# Fitting a nanobody to a SnoaL-like protein

The starting design is a nanobody that rests all three of its binding loops, or CDRs, against a SnoaL-like protein from Bacillales.

Target: MSTQSNNLKVECTENCGNSPKKMLLKELSIAFAENKISFCMDWMTDDVVWDLIGDKQIQGKANFEKVLIQMQGRRALELHIHNIITHGNTGSVNGTLLLNDQQSVAFCDVYNFRGTVKNAKIKAITSYVIKIS

Starting binder: QVQLVESGGGLVQSGDSLRLSCTASGRVSSVYIMGWYRQAPGKRRELVADIFLFIFTKYADSVKGRFTISRDNTKDTVYLQMNSLKPEDTAVYYCNAEDVLLGKEYWGKGTQVTVSS

Backbone model:
Amino acid sequence: MSTQSNNLKVECTENCGNSPKKMLLKELSIAFAENKISFCMDWMTDDVVWDLIGDKQIQGKANFEKVLIQMQGRRALELHIHNIITHGNTGSVNGTLLLNDQQSVAFCDVYNFRGTVKNAKIKAITSYVIKIS
Amino acid sequence: QVQLVESGGGLVQSGDSLRLSCTASGRVSSVYIMGWYRQAPGKRRELVADIFLFIFTKYADSVKGRFTISRDNTKDTVYLQMNSLKPEDTAVYYCNAEDVLLGKEYWGKGTQVTVSS
Repeated sequence: MSTQSNNLKVECTENCGNSPKKMLLKELSIAFAENKISFCMDWMTDDVVWDLIGDKQIQGKANFEKVLIQMQGRRALELHIHNIITHGNTGSVNGTLLLNDQQSVAFCDVYNFRGTVKNAKIKAITSYVIKIS
Repeated sequence: QVQLVESGGGLVQSGDSLRLSCTASGRVSSVYIMGWYRQAPGKRRELVADIFLFIFTKYADSVKGRFTISRDNTKDTVYLQMNSLKPEDTAVYYCNAEDVLLGKEYWGKGTQVTVSS
């Protein structure tokens, strides 16, 4: 019987989400790795910016969606979340991904929320990605 | 417009290696996918490998474990390292780039790779 992650193996080290914002960032990281586009989009502002450091800056929710669509067929095999850290309007997730071609990457994603209100959406994501194999 | 220039093709013997490169120029800021296709005489053009956002790679089954696509710190150049070449790898290799936001594709003129037995 398949896992809840539908072929994605997910591991999360200590401190991985006993607050609502940490739980959201864990769920977002999993949704990105599983290419759950609707879930990811629901948490983005219309003017969201995704800055993939050293590569591309994707401006706006419509363009963000186009990029997510291109990730279909390229899903990761494993996601290992090391830390989730939140403070105020900012959160970060770091970890590793095992990709489908036996490549792996280390990542750190920094999230900026719009304001301090409960359930505030994400206005910016800054991603640092380093190939490790 | 995006223009693609391939280099690195040639004539080699079975078991040899070659490295192809492709440099993109022009309006490259939204080129998110670059890759290589090949076409042997009398055959359809087929995907060899591509790379999306310098991270996410795909390979044809026939080249897995022998070919490696990469993108260095410059976003405008991709490489195809071809190891353990076989006569079946003989083809014209074409660079391809996709502007994901506009939905446009661009093609190079191709570079010949010939592998003798």

Every structure and binding outcome here is a computed estimate, with nothing measured. Residues are numbered sequentially along each chain, without an antibody numbering scheme, and belong to the binder unless marked as the target's.

CDR1 forms backbone hydrogen bonds with target Lys56. CDR2 lays a hydrophobic stretch, Phe52 through Phe56, across target Leu52, Val67, Met71, Leu99 and Val129, while Asp50 pairs with target Arg74. CDR3 leans on a target helix at Asn63, Lys66 and Gln70. Each mutant is compared with the working design, the best so far.

## 1. Ser29, Leu53 and Phe54

Do asparagines in place of Ser29 and Leu53, with tyrosine in place of Phe54, make the binder stickier? Ser29 hydrogen-bonds to target Lys56, and the other two touch target Leu52.

Prediction: No, less sticky. Neither Asn53 nor Tyr54 holds target Leu52, and the backbone bonds from positions 29 and 54 disappear. Added polarity probably suits this hydrophobic patch poorly.

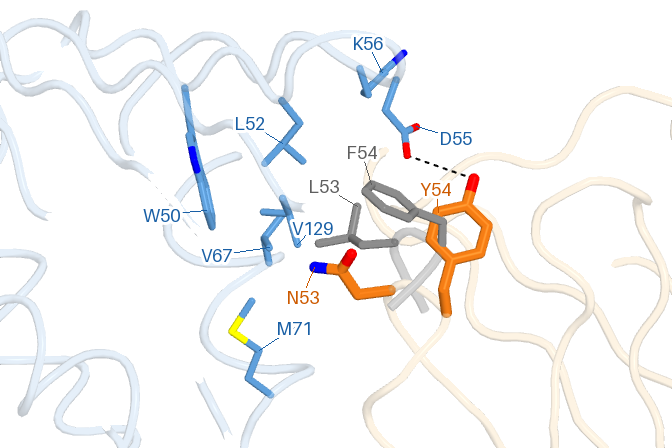
Tyrosine in place of Phe54 and asparagine in place of Leu53 near target Leu52 and Asp55, with old side chains gray, new ones orange and target residues blue. Each close-up shows one of several predicted models, with close polar atoms joined by dashes; the discussion ignores those that don't recur across predictions.

## 2. Ser29 and Leu102

How would you rate aspartate in place of Ser29 and glutamate in place of Leu102? Ser29 has a backbone bond with target Lys56, while Leu102 has no lasting partner.

Prediction: Neutral, most likely. Neither acid settles against the target, and Tyr32 loses its packing, which suggests those CDR1 contacts are dispensable. The working design is unchanged.

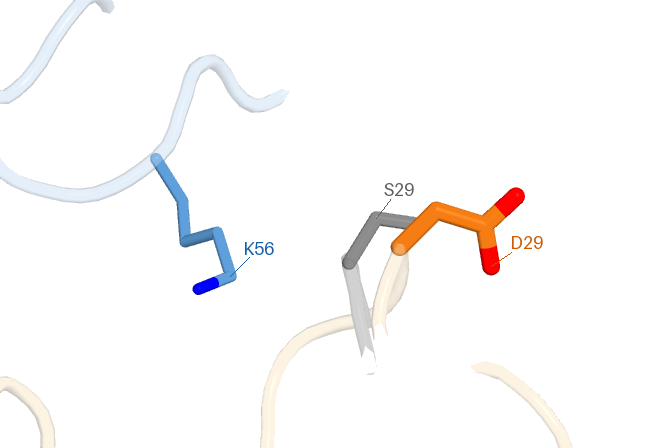
Aspartate in place of Ser29, shown with target Lys56.

## 3. Asp50 and Leu53

Were the binder to carry tyrosine in place of Asp50 and asparagine in place of Leu53, how would it fare? Asp50 forms a salt bridge with target Arg74, and Leu53 meets target Leu52.

Prediction: Likely far worse than the working design. No reliable bound arrangement emerges. Removing a charge pair and a hydrophobic contact together may be too costly.

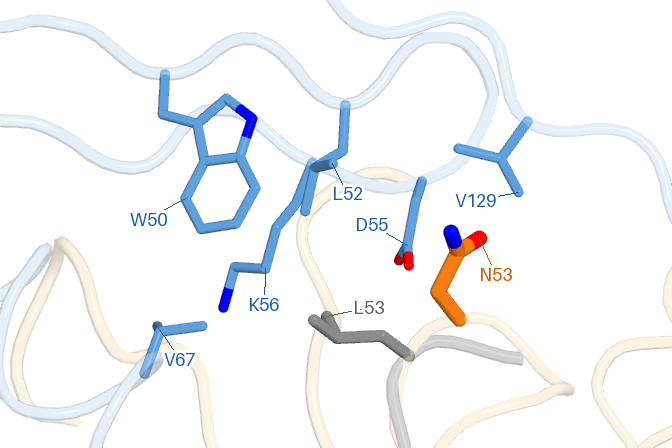
Asparagine in place of Leu53, shown with target Trp50, Leu52 and Val67.

## 4. Ser30, Val31 and Asp50

Are tyrosine in place of Ser30, glutamine in place of Val31 and glutamate in place of Asp50 predicted to strengthen or weaken binding? Ser30 grazes target Lys56, Val31 hydrogen-bonds to it, and Asp50 pairs with target Arg74.

Prediction: They weaken it greatly. The binder's placement is too uncertain to read contacts from. Glutamate preserves the charge, so its extra length or the bulkier CDR1 may be responsible.

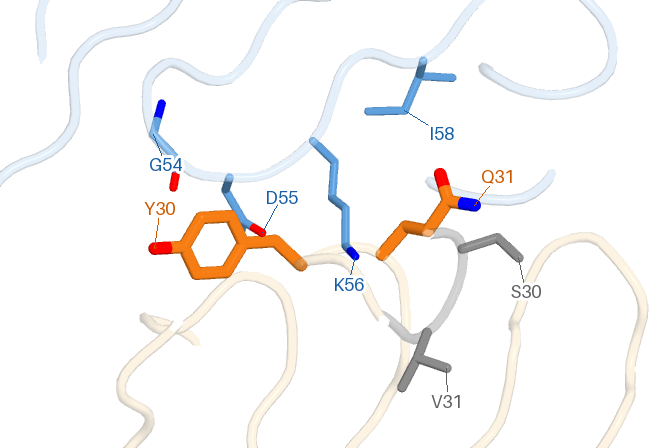
Tyrosine in place of Ser30 and glutamine in place of Val31, overlaid on the earlier pose near target Asp55, Lys56 and Ile58.

## 5. Phe52, Phe54 and Tyr59

Is aspartate in place of Phe52, with tyrosine in place of Phe54 and asparagine in place of Tyr59, an upgrade? Phe52 covers target Val67, Gln70, Met71 and Arg74. Phe54 touches target Leu52 and Asp55, and Tyr59 target Asp101.

Prediction: No, a downgrade. Tyr54 gains packing and a hydrogen bond to target Asp109, but Asp52 loses target Val67 and Gln70. The cost of a charge beside target Met71 may outweigh the gains.

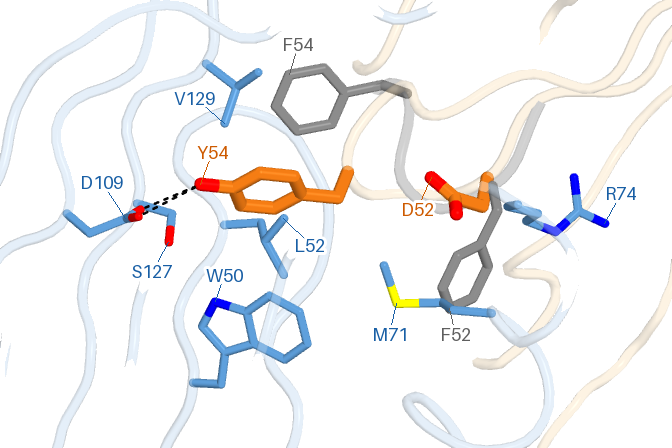
Tyrosine in place of Phe54 and aspartate in place of Phe52 near target Trp50, Met71 and Asp109, with the old binder overlaid on the new pose.

## 6. Ile33, Leu53 and Val100

Does tyrosine in place of Ile33, with isoleucines in place of Leu53 and Val100, make the binder stickier? Ile33 and Val100 touch target Gln70, and Leu53 target Leu52.

Prediction: No, less sticky. Both isoleucines keep the old partners, but Tyr33 only brushes target Gln70 and Arg74. The ring may fit poorly, though the isoleucines' shapes could also matter.

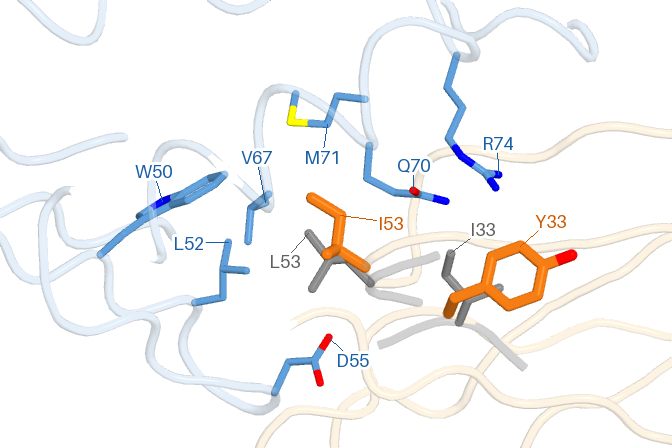
Isoleucine in place of Leu53 and tyrosine in place of Ile33, with target Leu52, Gln70 and Arg74.

## 7. Ser30, Tyr32 and Leu53

How would you rate valines in place of Ser30 and Leu53, with histidine in place of Tyr32? Ser30 grazes target Lys56, Tyr32 spans target Lys56, Ile58 and Val67, and Leu53 meets target Leu52.

Prediction: Harmful, most likely. His32 retains only target Lys56, and Val53 loses target Leu52. The smaller side chains seem to fall short of the hydrophobic surface.

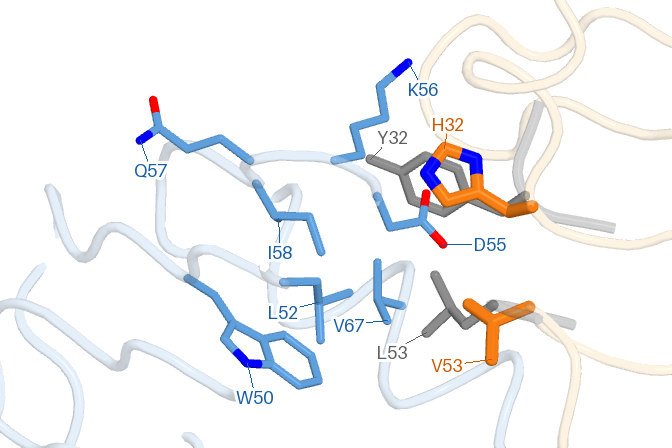
Histidine in place of Tyr32 and valine in place of Leu53, with target Leu52, Lys56 and Ile58.

## 8. Phe52 and Leu53

Were the binder to carry histidine in place of Phe52 and phenylalanine in place of Leu53, how would it fare? Phe52 lies along the target helix, and Leu53 against target Leu52.

Prediction: Likely far worse. Phe53 adds target Trp50, Ile58 and Val67, yet His52 loses target Val67 and Phe54 its backbone bond to target Lys131. A polar ring beside a bulkier neighbor may unsettle the loop despite the extra packing.

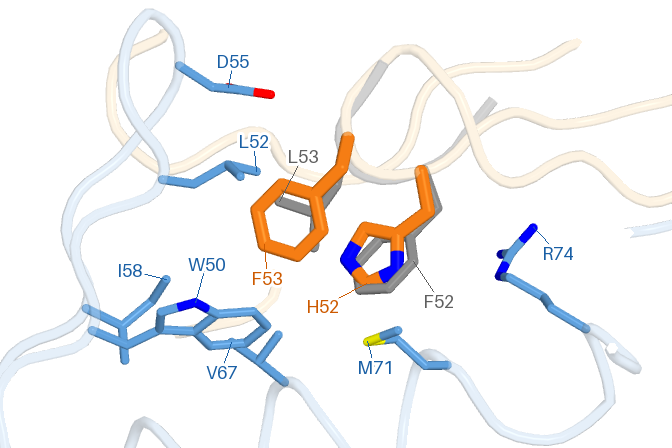
Phenylalanine in place of Leu53 and histidine in place of Phe52, with target Trp50, Val67 and Met71.

## 9. Ser29, Phe52 and Leu102

Are aspartate in place of Ser29, leucine in place of Phe52 and glutamate in place of Leu102 predicted to strengthen or weaken binding? Ser29 bonds to target Lys56, Phe52 covers target Val67, Gln70, Met71 and Arg74, and Leu102 lacks a regular contact.

Prediction: They strengthen it greatly, and all three enter the working design. Binder Leu52 rests on target Gln70 and Met71. Val31 gains target Ile58, Ile33 gains target Arg74, and Phe54 forms a backbone bond with target Asp55.

The two acids alone are neutral in mutant 2, which points to the leucine. It stays hydrophobic while shedding bulk, perhaps letting its neighbors settle closer.

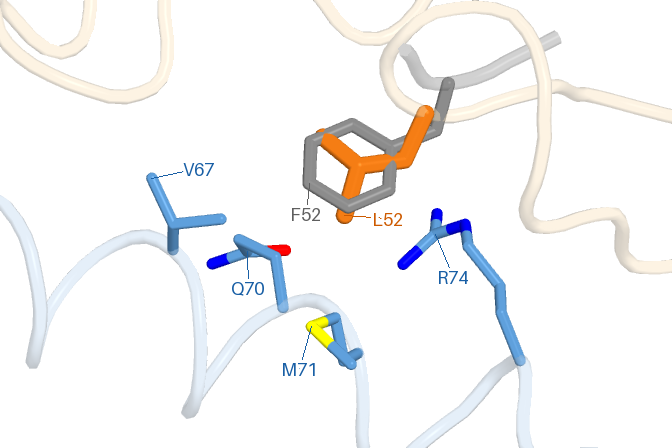
Leucine in place of Phe52, with target Val67, Gln70, Met71 and Arg74.

## 10. Asp29 and Leu53

Is glutamate in place of Asp29, with glycine in place of Leu53, an upgrade? Asp29 skims target Lys56, while Leu53 now nestles against target Trp50, Leu52 and Lys56.

Prediction: No, a large downgrade. Glu29 remains peripheral, but Gly53 gives up the leucine's packing and Phe54 slips off target Leu52. An uncovered hydrophobic patch is the likely cause.

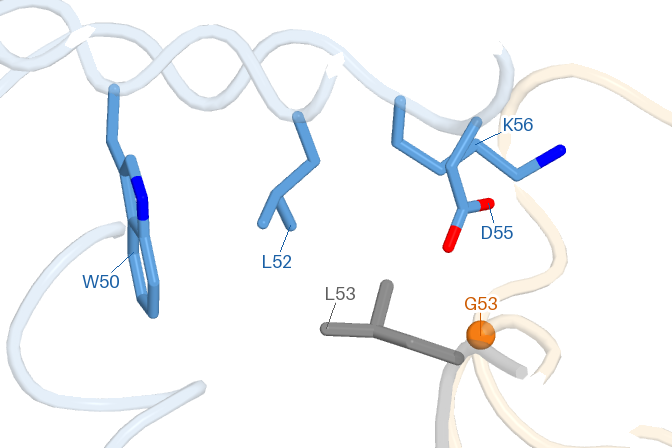
Glycine in place of Leu53, with target Trp50, Leu52 and Lys56.

## 11. Ser30 and Lys58

Do glycine in place of Ser30 and arginine in place of Lys58 make the binder stickier? Ser30 now has a backbone bond with target Lys56, and Lys58 lies against target Gly73 and Arg74.

Prediction: No, about equally sticky, so neither is kept. Gly30 loses the bond, apparently at little cost. Arg58 preserves both the packing and the like-charge proximity to target Arg74.

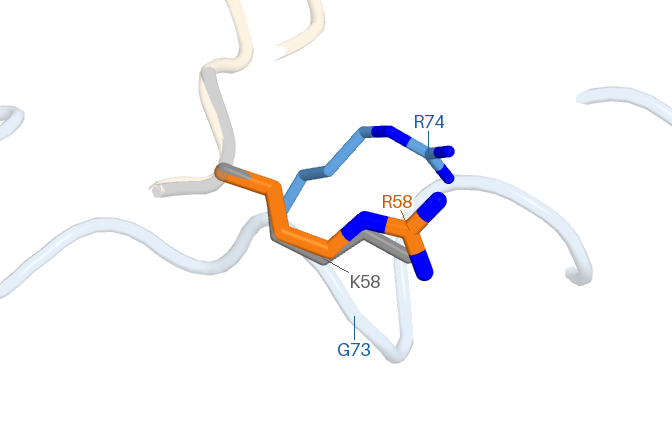
Arginine in place of Lys58, with target Gly73 and Arg74.

## 12. Ser30 and Leu53

How would you rate arginine in place of Ser30 and glycine in place of Leu53? Both old residues contact target Lys56, and Leu53 also covers target Trp50 and Leu52.

Prediction: Very harmful, most likely. Arg30 merely brushes target Lys56, and Gly53 again loses its packing. The resemblance to mutant 10 implicates the shared glycine.

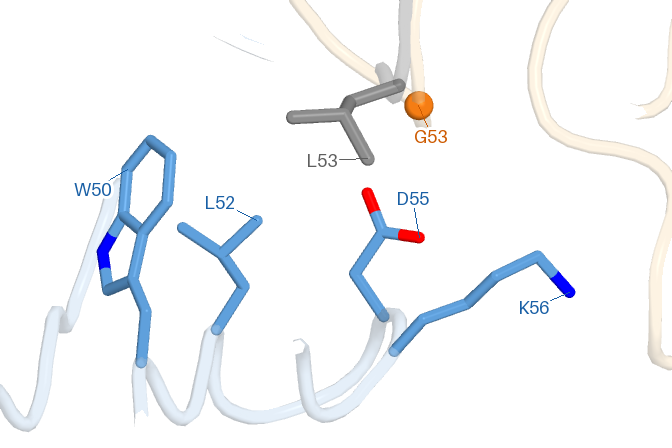
Glycine in place of Leu53, with target Trp50, Leu52 and Asp55.

## 13. Leu52 and Leu53

Were the binder to carry phenylalanine in place of Leu52 and methionine in place of Leu53, how would it fare? The first leucine touches target Gln70 and Met71, the second target Trp50, Leu52 and Lys56.

Prediction: Likely far worse. Met53 keeps much of the packing, but Phe52 misses target Met71 and Phe54 loses its bond to target Asp55. This fits a preference for leucine at 52, though methionine may contribute.

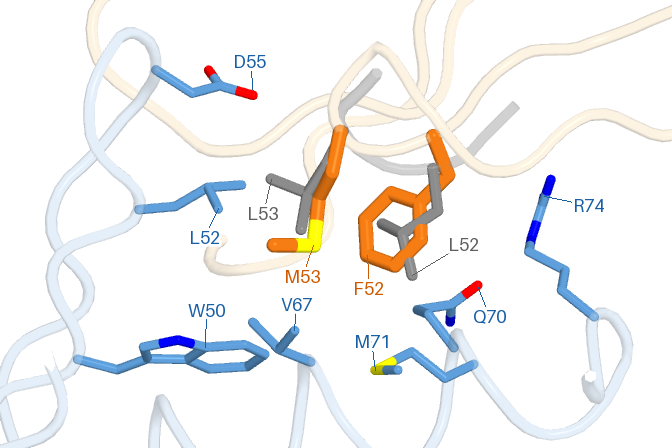
Methionine in place of Leu53 and phenylalanine in place of binder Leu52, with target Trp50, Val67 and Met71.

## 14. Leu52 and Leu101

Are arginine in place of Leu52 and proline in place of Leu101 predicted to strengthen or weaken binding? Both leucines rest on the target helix, where Leu101 has a backbone bond with target Lys66.

Prediction: They weaken it sharply, leaving no trustworthy pose. Arginine brings charge to a largely nonpolar site and proline restricts the backbone, so either could disrupt the fit.

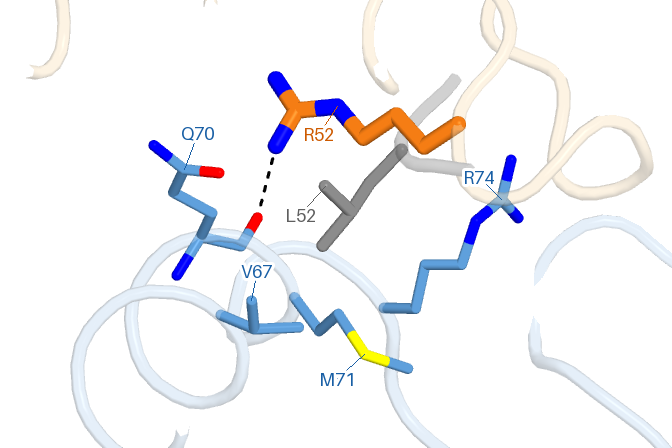
Arginine in place of binder Leu52, with target Gln70, Met71 and Arg74.

## 15. Arg27, Ile33 and Lys58

Is histidine in place of Arg27, with asparagine in place of Ile33 and glutamine in place of Lys58, an upgrade? Arg27 has no stable partner, Ile33 touches target Gln70 and Arg74, and Lys58 target Gly73 and Arg74.

Prediction: No, a downgrade. Asn33 hydrogen-bonds to target Arg74 and Gln58 removes a like charge. However, the isoleucine's packing and the bonds from Tyr59 and Ile69 to target Gln103 vanish, probably a greater loss.

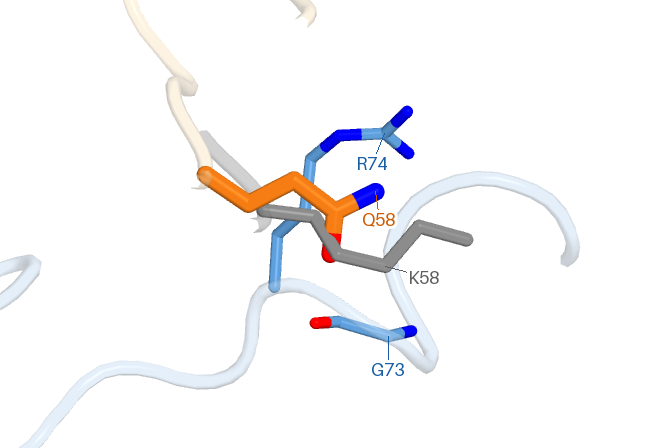
Glutamine in place of Lys58, with target Gly73 and Arg74.

## 16. Leu53, Phe54 and Ile55

Do phenylalanine in place of Leu53, glutamate in place of Phe54 and valine in place of Ile55 make the binder stickier? All three old residues gather around target Leu52.

Prediction: No, less sticky. Phe53 reaches target Ile58 and Val67, Glu54 makes only a backbone bond to target Lys131, and Val55 loses target Leu99. Binder Leu52 also leaves target Gln70 and Met71, suggesting a displaced loop.

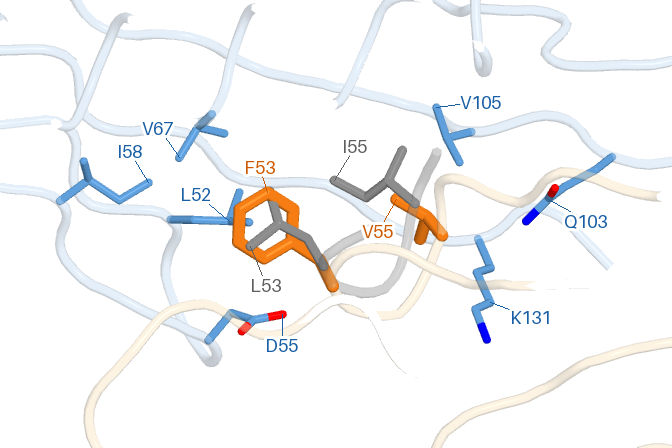
Phenylalanine in place of Leu53 and valine in place of Ile55, with target Leu52, Val67 and Val105.

## 17. Val28 and Phe54

How would you rate threonine in place of Val28 and glycine in place of Phe54? Val28 grazes target Lys56, while Phe54 touches target Leu52, Asp55 and Val129.

Prediction: Beneficial, most likely, and both join the working design. Thr28 forms a backbone bond with target Lys56, Gly54 has no lasting contact, and Tyr32 regains target Lys56, Ile58 and Val67. Glycine may relax the turn, but the two substitutions' effects cannot be separated.

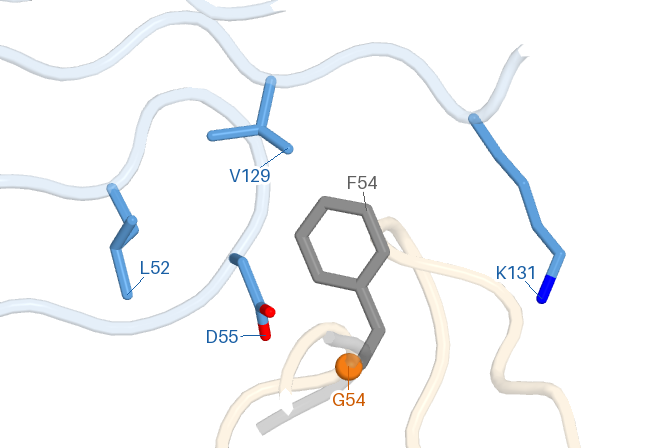
Glycine in place of Phe54, with target Leu52, Asp55, Val129 and Lys131.

## The resulting design

Mutant 17 is the best overall, predicted to bind far better than the start. It carries Thr28, Asp29, Leu52, Gly54 and Glu102.

Final binder: QVQLVESGGGLVQSGDSLRLSCTASGRTDSVYIMGWYRQAPGKRRELVADILLGIFTKYADSVKGRFTISRDNTKDTVYLQMNSLKPEDTAVYYCNAEDVLEGKEYWGKGTQVTVSS

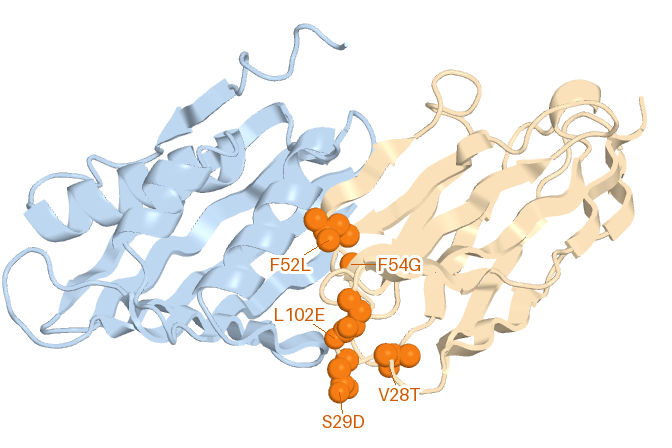
The final complex, with the target pale blue, the binder pale orange and side chains that differ from the start as orange spheres.

## What this target wants

The predictions favor a hydrophobic CDR2 in which fit matters more than bulk. Leucine at 52, against target Gln70, Met71 and Arg74, has the clearest support. Leucine also suits 53, against target Trp50 and Leu52: every mutant replacing it fares worse, though each carries other substitutions. Ile55 and Phe56 extend this surface over target Leu99, while position 54 can do without a side chain, at least alongside Thr28.

Around that core, the favored design has aromatic Tyr32 over target Ile58 and Val67, and nonpolar Ile33, Val100 and Leu101 along the target helix. Modelled salt bridges link Asp50 to target Arg74, Arg71 to target Asp55 and Asp76 to target Lys56, while Tyr59 and Ile69 hydrogen-bond to target Gln103.

The predictions tolerate acids at 29 and 102, and glycine at 30 with arginine at 58. With the caution due to grouped substitutions, they argue against disturbing Asp50, putting charged or aromatic side chains at 52, or making 53 smaller, bulkier or polar.